Engineer: How does the starting design sit on its target, a Rieske domain-containing protein from Thioflexithrix psekupsensis?

Target: MTQLDTDWLPLAELYQIPEQGCLFILVNDDLLLVGREGENVHCFEAKCPHLGYSLELGQVNGDSITCPFHKYRFSLKDGHCRNAICDNLTRYEVKIENQHAFVKFNR

Starting nanobody: QVQLQESGGGLVQAGGSLRLSCAASGGTSSILAMAWFRQAPGKAREFAAGIAVYSGATDYEDSVKGRFTISRDNAKNTMYLQMNSLKPEDTAVYYCAAQYIYYGGGFGDESQYDYWGKGTQVTVSS

The predicted pose of the binder on its target:
């Protein structure tokens, strides 16, 4: 057991991550939101930063997701809020090894 | 590796109630969503109700909305479907399903579910 093994947790196989839209997955009791652009995988906390509402029932439109409560729209590429003054989605570091995505928990 | 077992089906008169249970066992810690699907005689299987395990958010097919309530007891790894005001049109085999990945757009896309129970029969007589 090493510190490096504890820092990176399995996220998803690359083929499971859609290039249009996203997926949700539970990792280490955190609900994560995952998108992909080619070989670039993007991972965020699936929580609207405004009041912490879950994005599970948010509307997905290509490369964005809209929170169902106050309609804040976030980019699935970088997590930035596009239509209001709002904090960005919390972003996680991702790496790809052998067609598998891994997520880093910095704690 | 996940096993799903439905129970609670049976015969009931129109206007009556039933409560279905779906017990999950095996590697259940990664299940993100669970749902009930139903298949009436001679029809395709269709979504009835779904629930997000993490947030508790629910979704319902329109014809059951207001009559059916989906819920989950996380400590028991058991999902429930409370069915009230039952109609003969609700007669079907009810299947429990679970998915470990959720792609958005609600819980009604049958192709996204990884694990399925064997079903329980609900029969509503007039």
């Amino acid at each position: 057991m090493t510190q490096l093994d504890t820092d990176w947790l399995p996220l998803a196989e690359l083929y499971q991550i859609p290039e249009q839209g996203c997926l949700f997955i539970l990792v280490n009791d955190d609900l994560l939101l995952v998108g992909r652009e080619g070989e670039n995988v993007h991972c965020f906390e699936a929580k609207c930063p405004h009041l912490g509402y879950s994005l599970e029932l948010g509307q997905v439109n290509g490369d964005s997701i809209t929170c169902p409560f106050h309609k804040y729209r976030f980019s699935l590429k970088d997590g930035h809020c596009r239509n209001a003054i709002c904090d960005n989605l919390t972003r996680y570091e991702v790496k790809i090894e052998n067609q598998h995505a891994f997520v880093k928990f910095n704690r | 590796q996940v096993q799903l077992q439905e129970s609670g089906g049976g015969l009931v008169q129109a206007g009556g109630s039933l409560r279905l249970s779906c017990a999950a066992s095996g590697g259940t810690s990664s299940i993100l969503a669970m749902a009930w699907f139903r298949q009436a005689p001679g029809k395709a299987r269709e979504f009835a109700a779904g629930i997000a395990v993490y947030s508790g958010a629910t979704d319902y097919e329109d014809s059951v909305k207001g009559r059916f309530t989906i819920s989950r007891d996380n400590a028991k790894n058991t999902m429930y479907l409370q069915m009230n005001s039952l109609k003969p049109e609700d007669t079907a085999v009810y299947y429990c399903a679970a998915q470990y990945i959720y792609y958005g757009g609600g819980f009604g896309d049958e192709s996204q579910y990884d694990y399925w129970g064997k079903g329980t029969q609900v029969t509503v007589s007039s």

Analyst: All three binding loops take part. With each chain numbered sequentially, the nanobody's Leu32 in CDR1 and Tyr54 in CDR2 meet a hydrophobic patch around target Leu26 and Leu31. Elsewhere in CDR2, Ser55 hydrogen-bonds to target Glu56. In CDR3, Tyr102 bonds backbone to backbone with target Phe24, while Ile101 and Tyr103 lie by target Gln16 and Leu23. The structures and outcomes here are computed, not measured, with each mutation judged by how a structure predictor scores the interface. The best design so far serves as the reference.

Engineer: The first design changes the nanobody's serine 30 to glycine, alanine 52 to leucine and tyrosine 100 to histidine. Ser30 has no lasting contact, Ala52 grazes target Glu56, and Tyr100 grazes target Phe24 and Ile25. What happens?

Analyst: It is far superior by the score and becomes the reference. Leu52 rests against target Glu56 and Leu57, while Gly30 and His100 make only faint contacts. The larger residue at 52 may fill a gap, but no single mutation can take the credit.

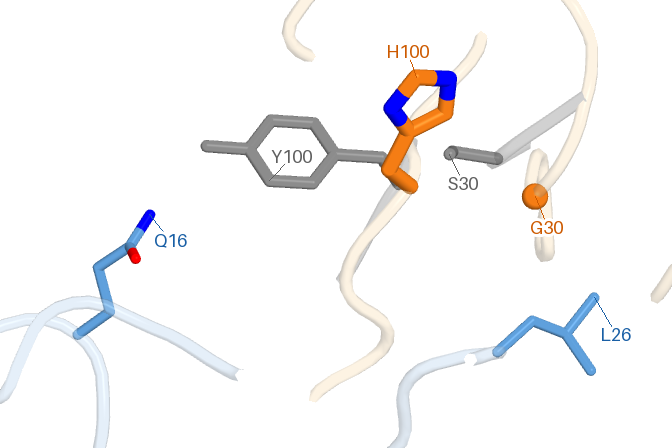
Tyrosine 100 to histidine and serine 30 to glycine near target Gln16 and Leu26, with old side chains gray, new ones orange and target residues blue. Each close-up shows one of several predicted models, with close polar atoms joined by dashes; the text counts only contacts that most of the models share.

Engineer: And serine 55 to tyrosine? The serine bonds to target Glu56, including through a backbone hydrogen bond.

Analyst: That is predicted to impair binding. Tyr55 leans on target Ser54 and loses both bonds, and the nanobody's Tyr54 also leaves target Glu56. The ring probably carries its hydroxyl too far out.

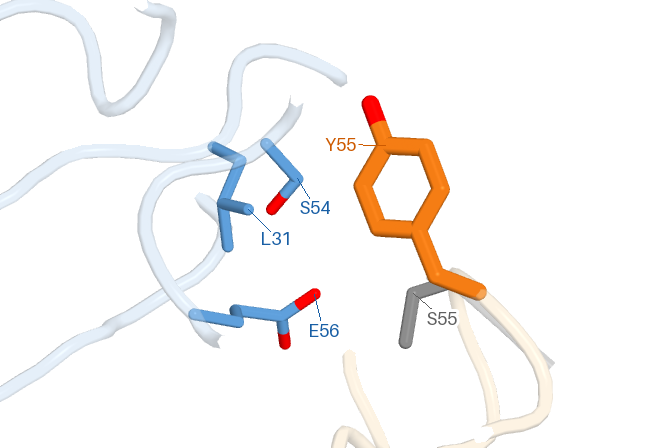
Serine 55 to tyrosine, with target Leu31, Ser54 and Glu56.

Engineer: What about leucine 52 to arginine, serine 55 to histidine and isoleucine 101 to tryptophan? The first two contact target Glu56, Leu52 also meets target Leu57, and Ile101 touches target Gln16, Leu23 and Ile25.

Analyst: Affinity is expected to fall sharply, and the nanobody can no longer be placed reliably. Three bulkier side chains may crowd the interface, though their effects can't be separated.

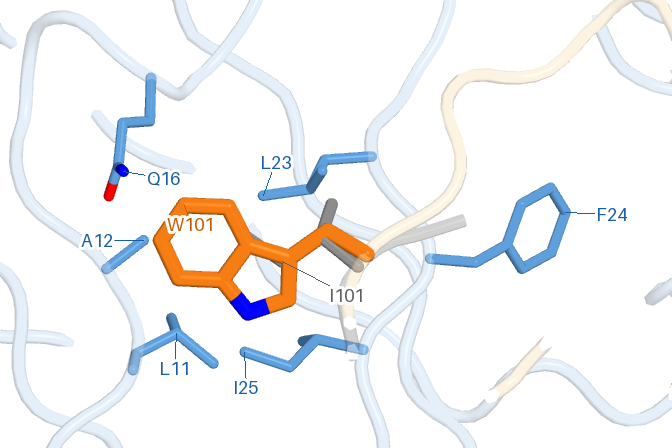
Isoleucine 101 to tryptophan, with target Gln16, Leu23, Phe24 and Ile25.

Engineer: Glycine 104 in CDR3 has no consistent partner. How does glycine 104 to proline fare?

Analyst: It is predicted to improve binding, and the reference takes it up. Pro104 nestles against target Cys22, Phe24 and Val60. Its ring likely adds nonpolar contact while stiffening the loop.

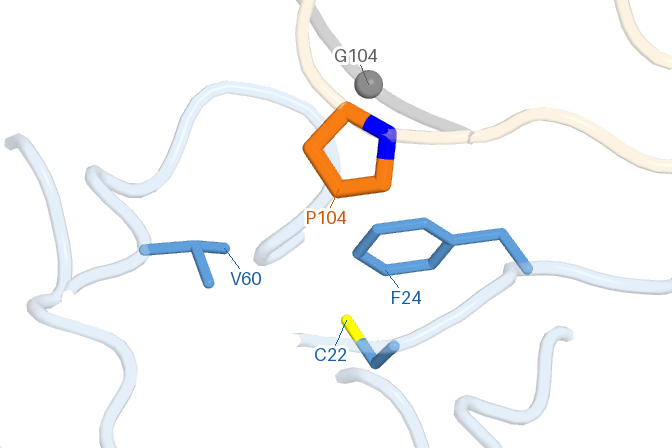
Glycine 104 to proline, with target Cys22, Phe24 and Val60.

Engineer: Next come tyrosine 54 to glutamate and tyrosine 103 to histidine. Tyr54 covers target Leu26, Leu31 and Glu56. Tyr103 touches target Pro18 and Leu23 and bonds to the backbone of target Gln16.

Analyst: The pair is far inferior by the score. Glu54 keeps only target Leu26, and His103 keeps its packing but loses the bond. A charge beside leucines, a shorter reach at 103, or both could be responsible.

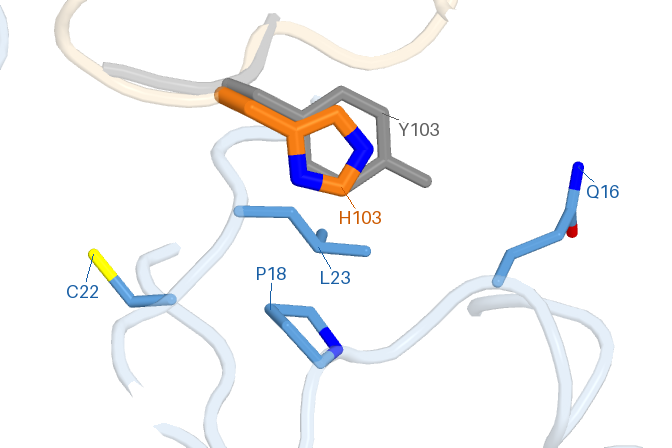
Tyrosine 103 to histidine, with target Gln16, Pro18 and Leu23.

Engineer: What of serine 55 to threonine, at that hydrogen bond to target Glu56?

Analyst: Predicted binding is essentially unchanged, so serine stays. Threonine makes the same bond, which suggests that a hydroxyl close to the backbone is what counts.

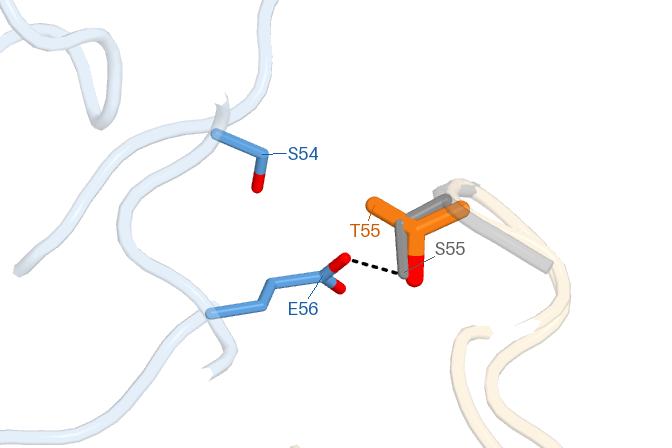
Serine 55 to threonine, with target Ser54 and Glu56.

Engineer: Leu32 lies against target Phe24, Ile25, Leu26 and Leu31. What does leucine 32 to glutamate do?

Analyst: It is expected to reduce affinity greatly, and no dependable arrangement of the complex emerges. Burying a carboxylate among four hydrophobic residues probably strips it of water with nothing in return.

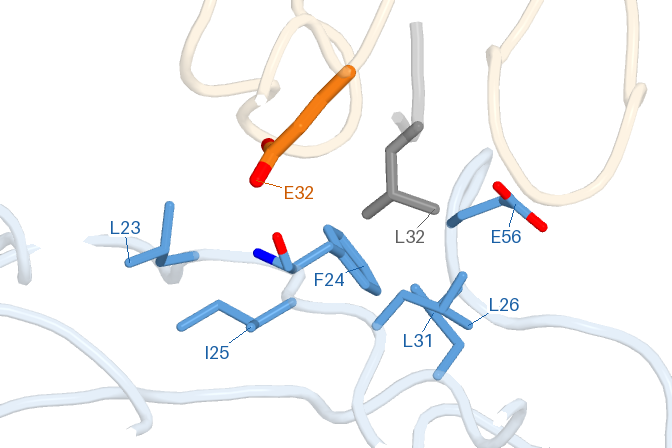
Leucine 32 to glutamate, with target Phe24, Ile25, Leu26 and Leu31.

Engineer: And leucine 32 to valine, in that same patch?

Analyst: This design is superior by the score and replaces the reference. Val32 touches only target Leu26, so the shrinking contacts don't explain the gain. Perhaps a smaller nonpolar residue lets the loops settle more comfortably.

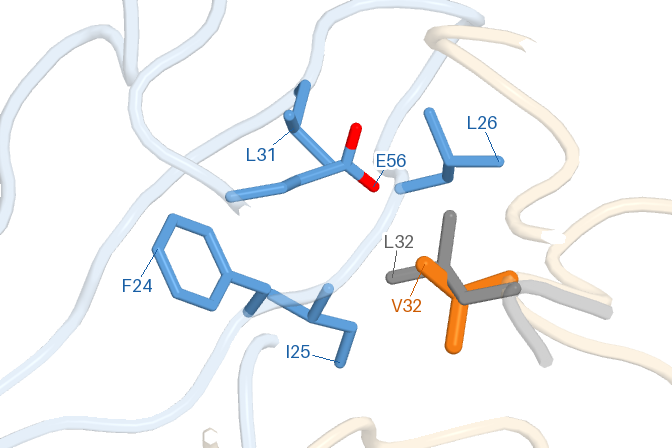
Leucine 32 to valine, with target Phe24, Ile25, Leu26 and Leu31.

Engineer: Now glycine 30 to isoleucine, isoleucine 101 to methionine and tyrosine 103 to valine. Gly30 skims target Leu26, Ile101 meets target Gln16 and Leu23, and Tyr103 has its bond to target Gln16.

Analyst: Together they are predicted to impair binding. Ile30 finds no regular partner, Met101 adds target Ile25, and Val103 touches target Pro18 and Leu23 without the bond. That loss may matter, as may the nanobody's Tyr54 slipping off target Leu26.

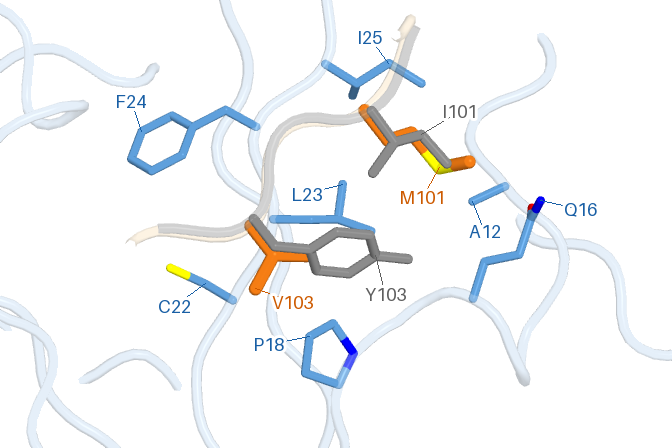
Isoleucine 101 to methionine and tyrosine 103 to valine, with target Gln16, Pro18, Leu23 and Ile25.

Engineer: Suppose serine 55 to threonine comes with proline 104 to glycine. Ser55 bonds to target Glu56, and Pro104 sits against target Cys22, Phe24 and Val60.

Analyst: A large drop in affinity is expected. Thr55 keeps one of the two bonds to target Glu56, while Gly104 only brushes target Phe24. Since threonine alone is neutral in an earlier design, losing proline is the likelier cause.

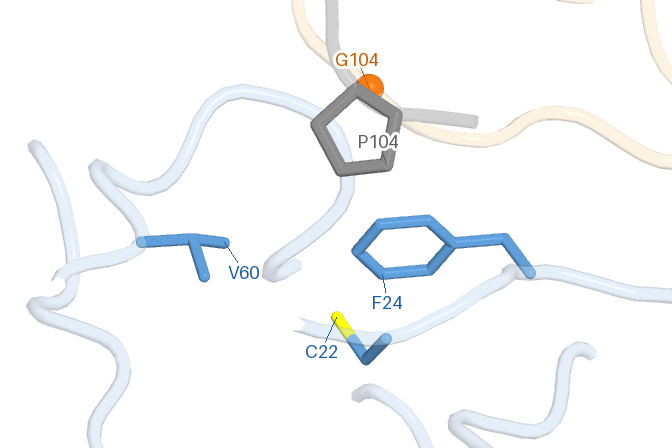
Proline 104 to glycine, with target Cys22, Phe24 and Val60.

Engineer: The nanobody's Ala57 touches the target's Leu57. How about alanine 57 to glycine?

Analyst: It is about level by the score, and alanine is retained. Glycine hardly reaches target Leu57, but the nanobody's Leu52 picks up that contact, possibly compensating.

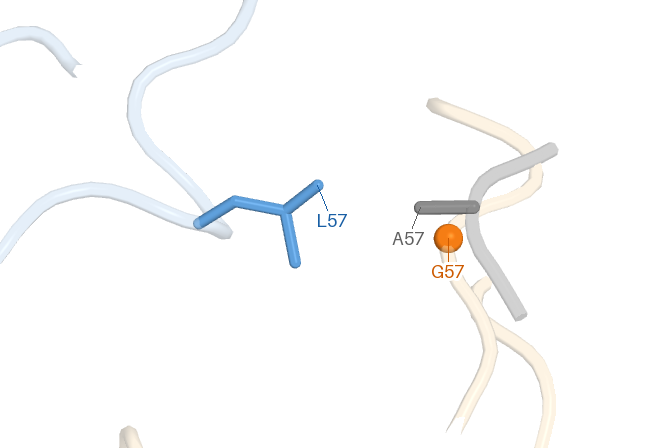
Alanine 57 to glycine, with target Leu57.

Engineer: Tyr102 rests on target Phe24 and bonds to its backbone. What follows from tyrosine 102 to isoleucine?

Analyst: It is predicted to impair binding severely. Ile102 keeps both interactions, though the neighbouring Ile101 trades target Gln16 for Ile25. The contacts explain little, but a flat aromatic ring may fit here better than a branched chain.

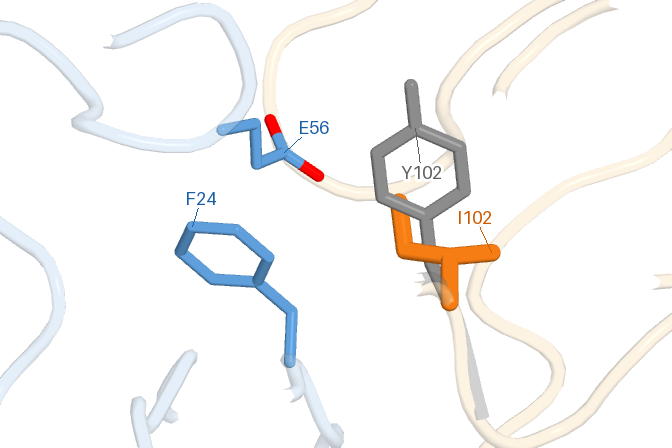
Tyrosine 102 to isoleucine, with target Phe24 and Glu56.

Engineer: Take glycine 30 to asparagine, leucine 52 to arginine and proline 104 to glycine. Gly30 grazes target Leu26, Leu52 meets target Glu56, and Pro104 occupies the patch by target Val60.

Analyst: The result is far inferior by the score, with no trustworthy placement. Removing proline probably contributes. Both designs with Arg52 lose their placement despite the nearby target glutamate, but neither isolates the arginine.

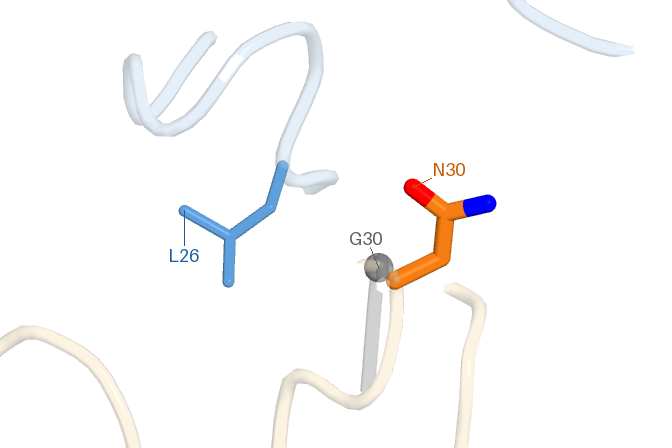
Glycine 30 to asparagine near target Leu26, with the variant overlaid on the earlier design's pose.

Engineer: What about leucine 52 to phenylalanine with phenylalanine 107 to leucine? Leu52 touches target Glu56, and Phe107 by now has no stable contact.

Analyst: They are expected to enhance affinity, and both enter the reference. Phe52 spans target Glu56 and Leu57, while Leu107 stays uninvolved. The broader ring is a plausible reason, although an indirect effect from 107 remains possible.

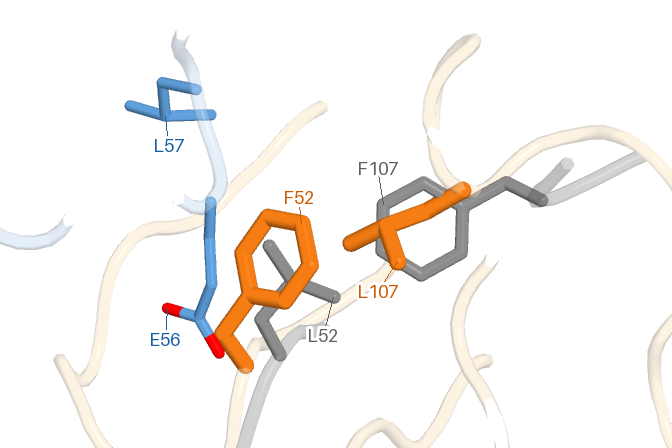
Leucine 52 to phenylalanine and phenylalanine 107 to leucine, with target Glu56 and Leu57.

Engineer: Within CDR2, consider phenylalanine 52 to leucine, valine 53 to isoleucine and tyrosine 54 to glutamate. Phe52 covers target Glu56 and Leu57, Val53 and Tyr54 share target Leu26, and Tyr54 also reaches target Leu31.

Analyst: That design is inferior by the score. Leu52 loses target Leu57, Ile53 disengages, and Glu54 holds only target Leu31. Thinner coverage of the target's leucines likely outweighs a backbone bond gained by the nanobody's Ser55.

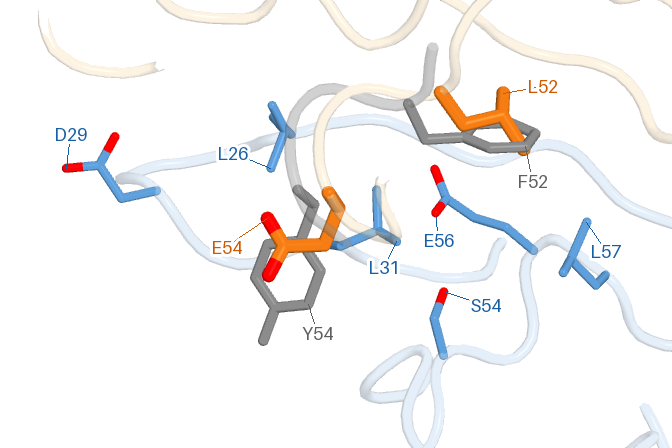
Tyrosine 54 to glutamate and phenylalanine 52 to leucine, with target Leu26, Leu31, Glu56 and Leu57.

Engineer: And phenylalanine 52 to valine alone, where the ring lies across target Glu56 and Leu57?

Analyst: The predicted impairment of binding is large. Val52 reaches only target Glu56, and again the extra backbone bond from the nanobody's Ser55 doesn't make up for it. Valine seems too short to fill this space.

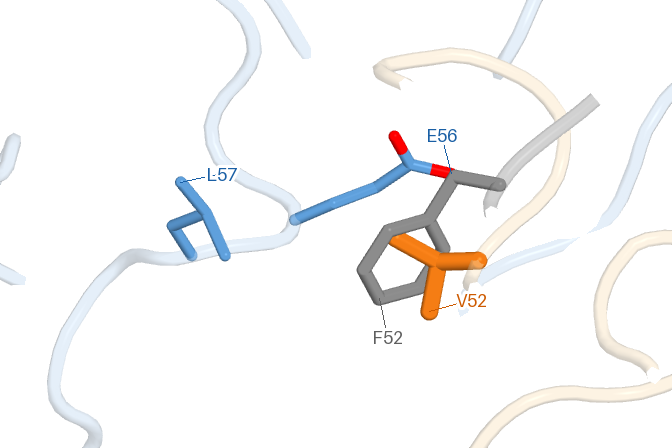
Phenylalanine 52 to valine, with target Glu56 and Leu57.

Engineer: How do tyrosine 102 to proline and proline 104 to alanine fare? Both old residues touch target Phe24, Tyr102 with its backbone bond, and Pro104 also meets target Cys22 and Val60.

Analyst: They are expected to reduce affinity steeply, and the binding orientation becomes uncertain. Proline has no backbone NH to donate and may disrupt the pairing at 102, while alanine gives up the ring at 104. Either could contribute.

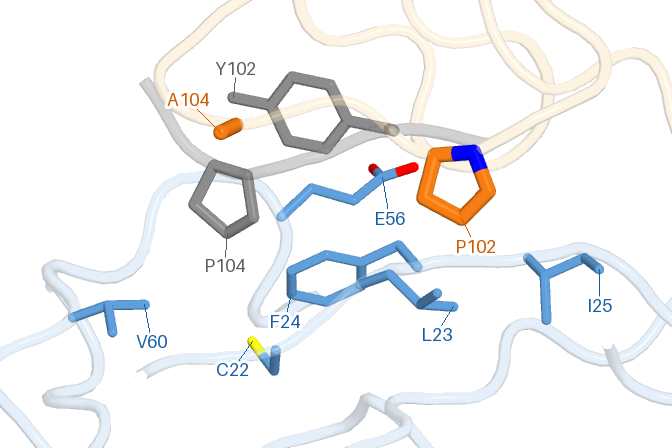
Tyrosine 102 to proline and proline 104 to alanine near target Cys22, Phe24 and Val60, with the variant overlaid on the earlier design's pose.

Engineer: What does proline 104 to phenylalanine do against target Cys22, Phe24 and Val60?

Analyst: By the score it is far inferior. Phe104 bonds backbone to backbone with target Cys22 and touches target Gln59 and Val60, but leaves target Phe24. The nanobody's Tyr54 and Ile101 also lose target Leu26 and Gln16, respectively, suggesting that the bulk shifts the wider interface.

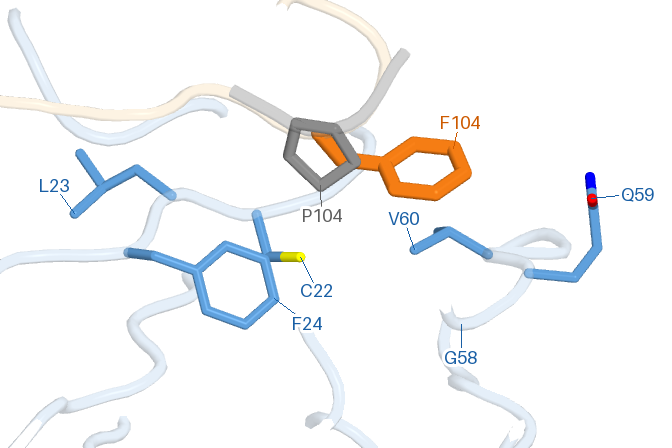
Proline 104 to phenylalanine, with target Cys22, Phe24, Gln59 and Val60.

Engineer: Then there are phenylalanine 52 to leucine, alanine 57 to valine and histidine 100 to phenylalanine. Phe52 touches target Glu56 and Leu57, Ala57 shares that leucine, and His100 skims target Phe24 and Ile25.

Analyst: Expected affinity stays about the same, so the reference stands. Leu52 keeps only target Glu56, Val57 touches target Leu57, and Phe100 remains peripheral. The larger residue at 57 might offset the smaller one at 52.

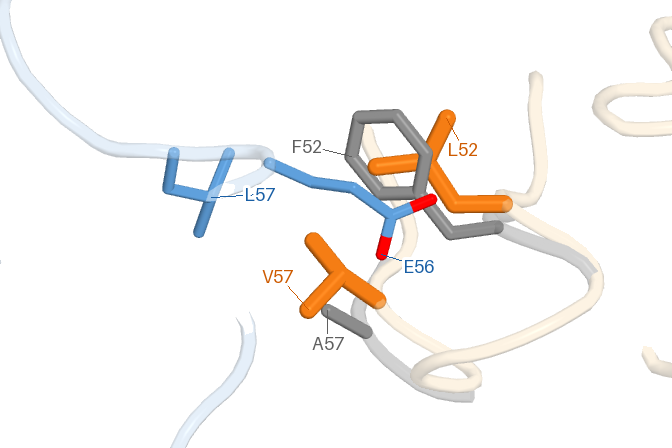
Phenylalanine 52 to leucine and alanine 57 to valine, with target Glu56 and Leu57.

Engineer: Which design comes out best overall?

Analyst: The one that introduces Phe52 and Leu107, and also carries Gly30, Val32, His100 and Pro104. It is far superior to the start by the score, with a confidently predicted interface.

Final nanobody: QVQLQESGGGLVQAGGSLRLSCAASGGTSGIVAMAWFRQAPGKAREFAAGIFVYSGATDYEDSVKGRFTISRDNAKNTMYLQMNSLKPEDTAVYYCAAQHIYYPGGLGDESQYDYWGKGTQVTVSS

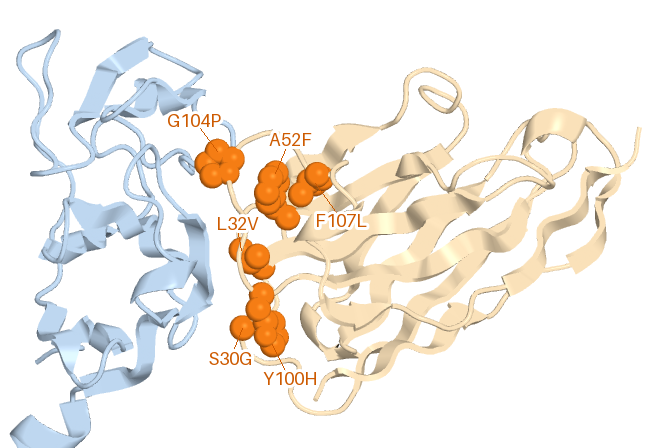
The whole final complex, target pale blue and binder pale orange, with side chains that differ from the start as orange spheres.

Engineer: So what does this target want from a binder?

Analyst: The predictions favor well-fitted nonpolar side chains with a few hydrogen bonds. In CDR3, that means Pro104 against target Cys22, Phe24 and Val60, and Tyr102 with both its ring and its backbone on target Phe24. Ile101 and Tyr103 cover target Gln16 and Leu23, though they change only in combinations, so their individual importance is less certain.

Around target Leu26 and Leu31, the favored residues are a compact valine at 32, with Val53 and Tyr54 alongside. By target Glu56 and Leu57, position 52 suits a large hydrophobic residue, phenylalanine or in some settings leucine, and 55 suits serine or threonine. Positions 57 and 100 appear more tolerant.

The predictions argue against charge at 32, and more tentatively at 52 and 54. They also disfavor valine at 52, tyrosine at 55, isoleucine at 102, and glycine or phenylalanine at 104, where extra flexibility or extra bulk seems to spoil the fit.